Student: The target is a DUF433 domain-containing protein from candidate division MSBL1.

Target sequence: MSEVKGKGSKIVKNEEVLGGKPRIEGTRIGVVDIVELYSELDYHPERIATELDLRIEQVFSALQYFYEHPNEIREEMKKRRNCSKNG

Starting minibinder sequence: SKADERLLRRVAVTVRKARRRYEATRADPGGDPDELEALRLALRLLKRFYPWLAERVRRARAAQ

Predicted complex (target, then binder):
Amino acid sequence: MSEVKGKGSKIVKNEEVLGGKPRIEGTRIGVVDIVELYSELDYHPERIATELDLRIEQVFSALQYFYEHPNEIREEMKKRRNCSKNG
Amino acid sequence: SKADERLLRRVAVTVRKARRRYEATRADPGGDPDELEALRLALRLLKRFYPWLAERVRRARAAQ
């Protein structure tokens, strides 16, 4: 109990949540969600944290995960773009 | 705060590592262009994070 609250900015994967996609522990907010807010919508990091009710450390952890797993996140972004395209 | 200062140092280290990895991948003739583009984007996003956080830390120090 003492090890969980207030310390987590971990990125986790569970098949039961978002189909196992990487997410911020304790939330349903995926790494791709954060990356796309930055890259596609040009949101400021503070705005992302405020609107998603995240700590700034959690926003950074998602960017760090992206840097550490660029192909994984790139492929997820490609799949989302293909699903949202008109063709 | 102390947490923001620690985070700022982590961000700085991460930016340097990301730049090194991007440059190494760019220099590799066998490198994957999709990976290179993903690293370029990751580096860009990390670099946007640093100056905002640095200013936040600067302001907090000035208030003390």

Tutor: Every structure and effect on binding here is a model's prediction, not a measurement.

Student: The first step makes the binder substitutions R21->K, D34->E and R48->D. What happens?

Tutor: They are predicted to strengthen binding, and all three are kept. In the binder's second helix, R48 pairs with target D42. The shorter D48 gives up that salt bridge but hydrogen-bonds to target Y38, touches P45 and makes a backbone hydrogen bond with H44. E34 retains the salt bridge to target K78, though near the like-charged E75. In the first helix, K21 still bonds to the backbone of target Y67 but leaves P70. The new hydrogen bonds may explain the gain, though no substitution is isolated.

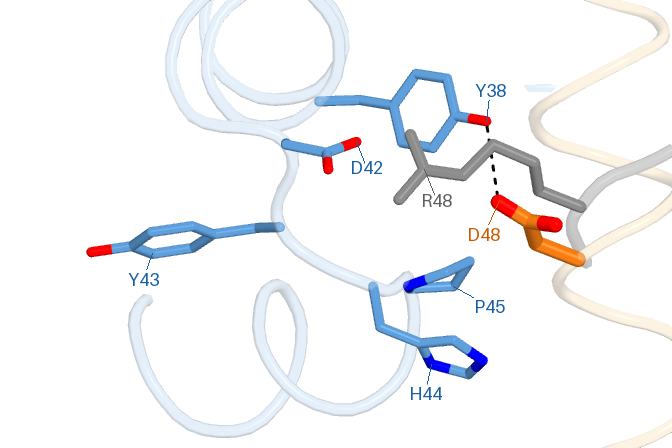
R48->D near target Y38, D42, H44 and P45, with the old side chain gray, the new one orange and target residues blue. Only one of the repeated predictions is pictured each time, with dashes for its possible hydrogen bonds; some don't hold up in repeat predictions, and the text doesn't count them.

Student: What about R10->V with A42->Y?

Tutor: This pair is predicted to weaken binding greatly and is dropped. Beforehand, binder R10 rests on target F60, and binder A42 sits against target F66 and Y67. The variant cannot be placed reliably, so its contacts are unknown. A tyrosine plausibly overfills a space that suits alanine.

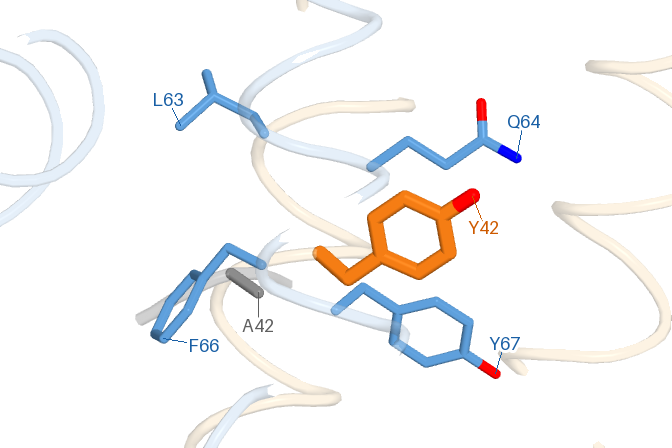
A42->Y beside target L63, Q64, F66 and Y67.

Student: And E35->K, L39->V and L41->V, all in the second helix?

Tutor: Binding is predicted to weaken, so none stays. K35 keeps target N71 but loses P70. V39 no longer reaches target Y67, and V41 keeps target F66 while losing Y38 and S39. Binder D48 also loses its hydrogen bond to target Y38. The valines may simply be too short, and they favor helices less than leucine does.

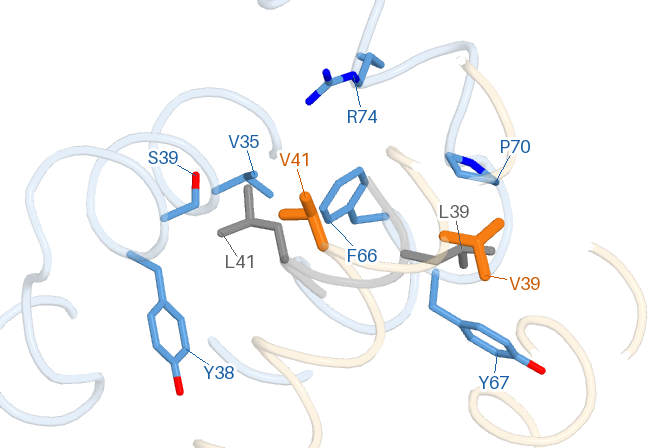
L41->V and L39->V with target Y38, S39, F66, Y67 and P70.

Student: What does P51->N do alone?

Tutor: It is predicted to strengthen binding and joins the best design so far. Neither residue touches the target consistently. Elsewhere, binder L46 gains target Y67, while some packing on target Y38 and P45 disappears, so contacts offer no clear explanation. Proline lacks the backbone NH that helices use for hydrogen bonding, and removing it may let the second helix settle better.

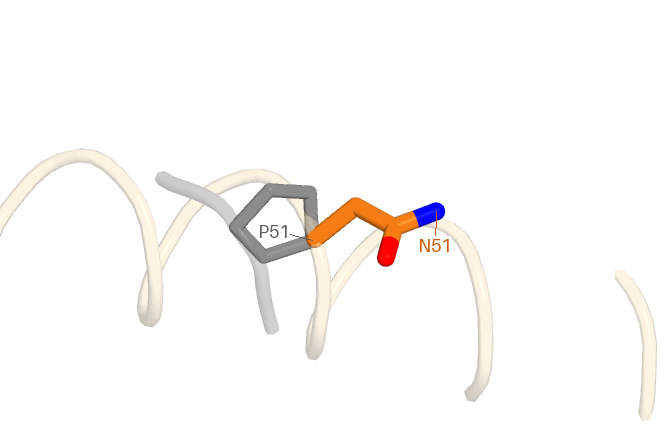
P51->N, with no target residue close enough to be drawn.

Student: How do R10->I, E35->V and L45->N fare?

Tutor: They are predicted to weaken binding sharply and are discarded. Binder L45 lies against target Y38, S39 and L63. N45 keeps only Y38 of these and hydrogen-bonds to target D42. I10 and V35 add contacts with target E57 and R74 respectively, but the binder shifts and its K21 loses the bond to target Y67. A polar side chain in a largely hydrophobic site is a likely cause.

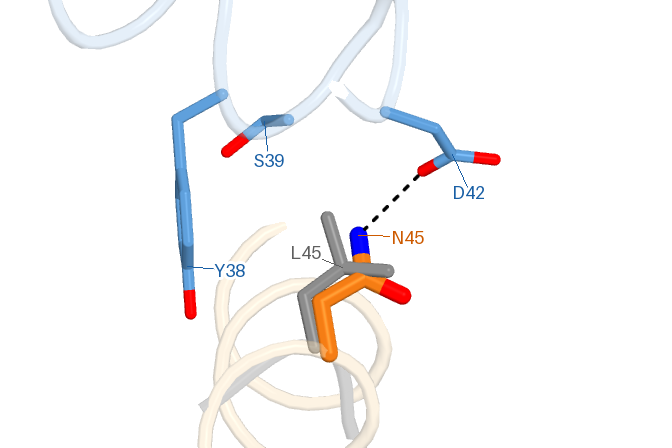
L45->N near target Y38, S39 and D42, with the old binder laid onto the new pose.

Student: What comes of L7->F and E34->Y?

Tutor: Predicted binding is about the same, and neither is adopted. In the first helix, F7 keeps leucine's contacts with target E57 and F60 but loses I56. Y34 still leans on target R74, without glutamate's salt bridges to R74 and K78, which suggests those bridges contribute little.

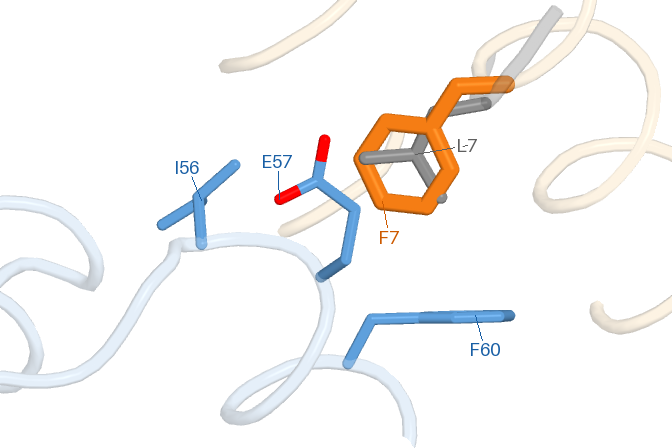
L7->F next to target I56, E57 and F60.

Student: And V11->Y with L45->W?

Tutor: Together they are predicted to weaken binding by a wide margin, so both are dropped. Y11 touches target F60, as valine does. W45 keeps target Y38 and L63 and reaches V35, but loses S39 and the backbone hydrogen bond with Y38. Binder R10 and L41 also lose contacts, so the large rings may be crowding their neighbors.

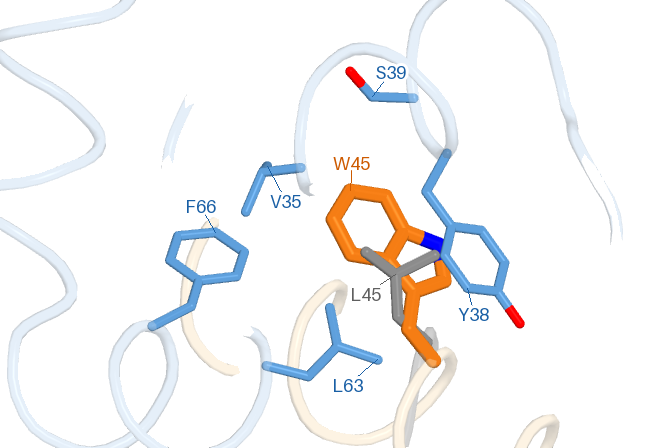
L45->W among target V35, Y38, S39, L63 and F66.

Student: What is the effect of K17->E?

Tutor: Binding is predicted to stay much the same, and K17 remains. Both side chains lie against target Y67 from the first helix, and glutamate adds a hydrogen bond to it. Neither that bond nor the sign of the charge seems to matter much.

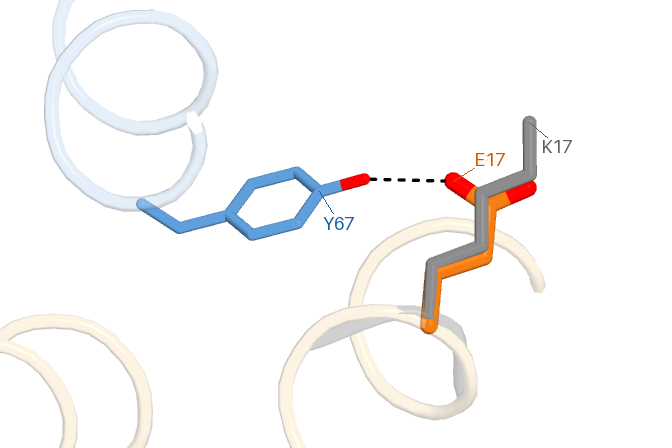
K17->E beside target Y67.

Student: How about A18->G, E34->S and R56->L?

Tutor: This step is predicted to weaken binding and is set aside. G18 only grazes target Y67, where alanine packs against the ring. S34 loses the salt bridges to target R74 and K78, and L56 loses arginine's faint contact with target I56. Since Y34 sheds the same bridges without evident cost, I suspect glycine's lost packing and greater flexibility, though it is not isolated.

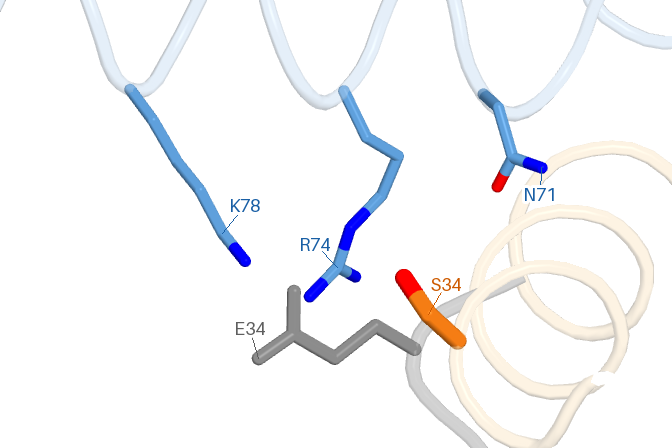
E34->S near target N71, R74 and K78.

Student: What follows from K21->Q and A38->G?

Tutor: They leave predicted binding essentially unchanged and are not kept. Q21 stays on target Y67 but loses the bonds to the backbone of Y67 and E68. G38 merely brushes target F66 and P70, where alanine packs. New hydrogen bonds from binder D32 and E35 to target N71 may compensate.

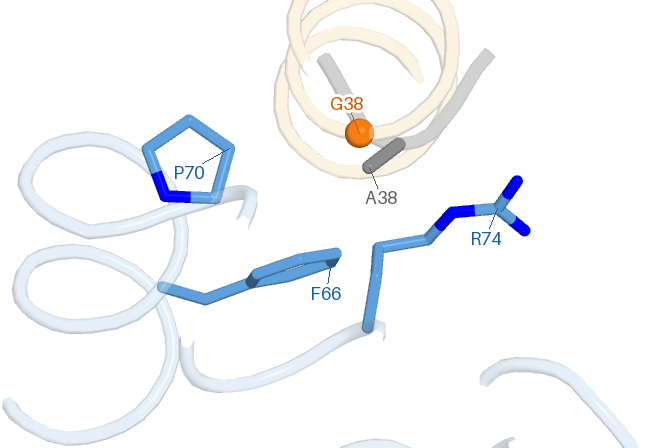
A38->G facing target F66, P70 and R74.

Student: And R10->Y with L46->W?

Tutor: Binding is predicted to weaken severely, so the pair is discarded. Binder L46 nestles among target F60, L63 and Y67. In the variant the binder sits differently, with W46 touching target M1 and Y67, and Y10 losing arginine's hold on target F60. Tryptophan is probably too large for that hydrophobic site.

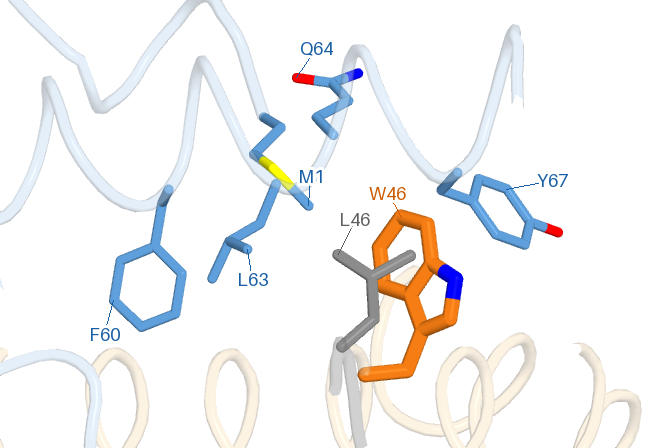
L46->W with target M1, F60, L63, Q64 and Y67.

Student: What do A38->V, L45->I and W52->F do?

Tutor: Little change in binding is predicted, and the best design so far stands. V38 adds target R74. I45 keeps target Y38 and L63, trading S39 and the backbone bond for F66. F52 retains target E46 and I56 but loses P45. These second-helix sites appear to tolerate modest changes that preserve hydrophobic character.

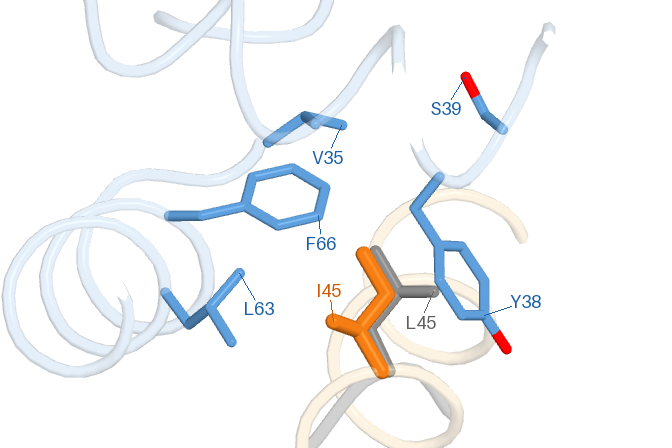
L45->I among target V35, Y38, S39, L63 and F66.

Student: What about R26->K and L41->E?

Tutor: They are predicted to strengthen binding, and both carry forward. Binder position 26, in the first helix, has no consistent target contact either way. E41 still packs against target F66 and turns leucine's simple contact with S39 into a hydrogen bond. Binder R56 also gains a salt bridge to target E46. Glutamate plausibly suits this spot, offering carbon atoms to the ring and a carboxylate to the serine, although K26 could contribute.

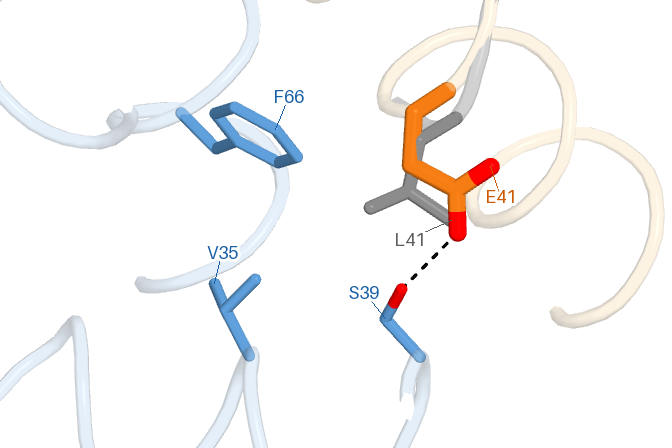
L41->E beside target V35, S39 and F66.

Student: How do L39->Q and D48->M turn out?

Tutor: Relative to the best design so far, they are predicted to weaken binding and are dropped. Q39 keeps target P70 but loses Y67, as V39 does. M48 touches target Y38 without aspartate's hydrogen bond, and binder F49 loses its contacts with that tyrosine too. Either loss could be responsible.

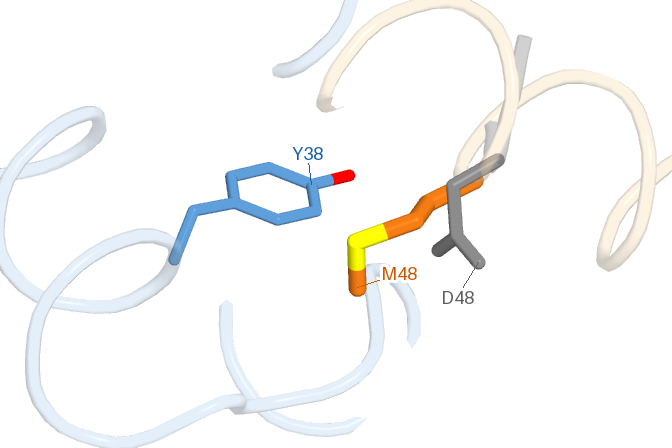
D48->M next to target Y38.

Student: And E34->K alone?

Tutor: Predicted binding hardly moves, so E34 stays. Lysine rests on target R74, giving up both the attraction to K78 and the repulsion from E75, while binder W52 gains a hydrogen bond to target H44. These effects may cancel, or charge here may matter little.

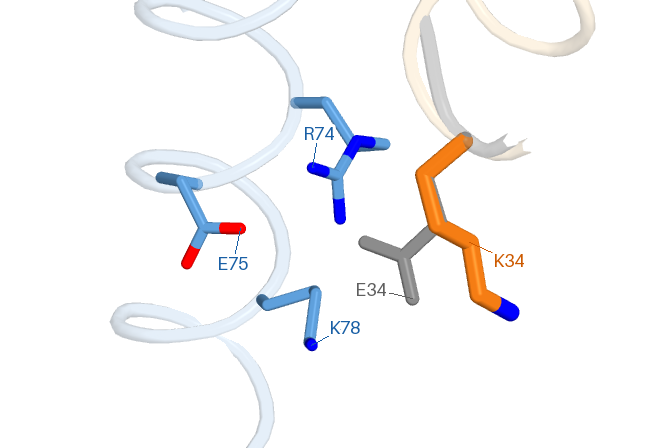
E34->K near target R74, E75 and K78.

Student: What happens with L7->M, E34->V and L46->V?

Tutor: The combination is predicted to weaken binding and is not kept. M7 preserves the contacts with target I56, E57 and F60, and V34 loses the salt bridge to target K78. V46 holds only target L63, losing F60 and Y67. Because binder positions 7 and 34 tolerate other changes, the shortened side chain at 46 is the likeliest cause.

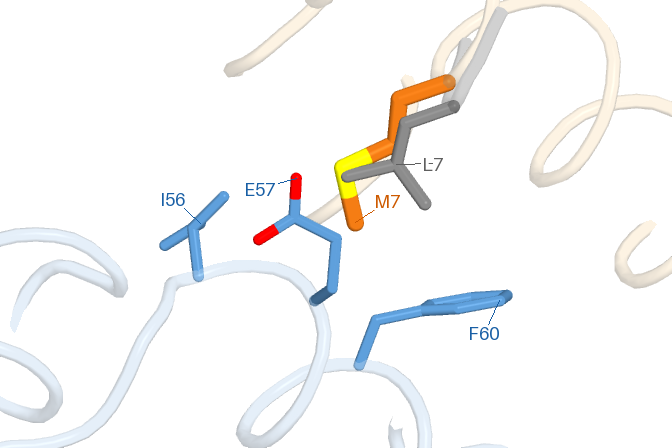
L7->M next to target I56, E57 and F60.

Student: Which design is best overall?

Tutor: The one carrying R21->K, R26->K, D34->E, L41->E, R48->D and P51->N, which together are predicted to strengthen binding greatly over the start.

Its sequence is: SKADERLLRRVAVTVRKARRKYEATKADPGGDPEELEALREALRLLKDFYNWLAERVRRARAAQ

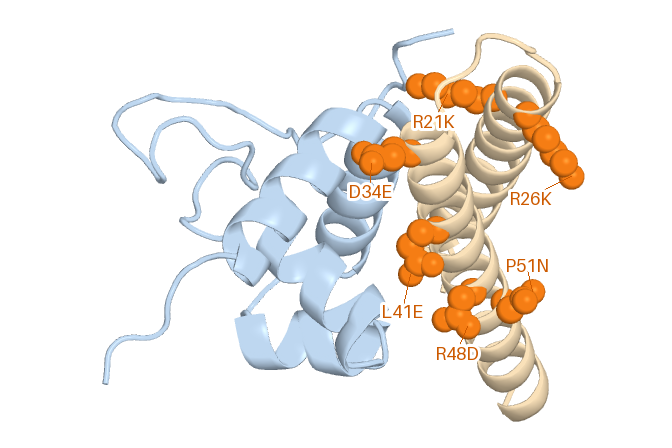
The final complex, with the target pale blue, the binder pale orange and side chains that differ from the start as orange spheres.

Student: So what does this target want from a binder?

Tutor: The predictions favor closely fitted hydrophobic side chains over target F60, L63, F66 and Y67. On the binder, that means a small A42, leucine at 39 and 46, and leucine or isoleucine at 45, with L7, V11, T14 and A18 packing from the first helix. Binder F49 reaches widely across the site but is never varied, and position 52 accepts tryptophan or phenylalanine.

Beside this patch, they favor binder D48 and E41 as hydrogen-bond partners for target Y38 and S39, and asparagine over proline at binder position 51. Binder positions 17 and 34 accept either charge.

They disfavor large rings at binder positions 42, 45 and 46, asparagine at 45, and smaller residues at 18, 39 and 46. Every step replacing binder R10 also fares much worse, so keeping it is prudent. These cautions all come from combined substitutions, so the blame on any one position remains an inference.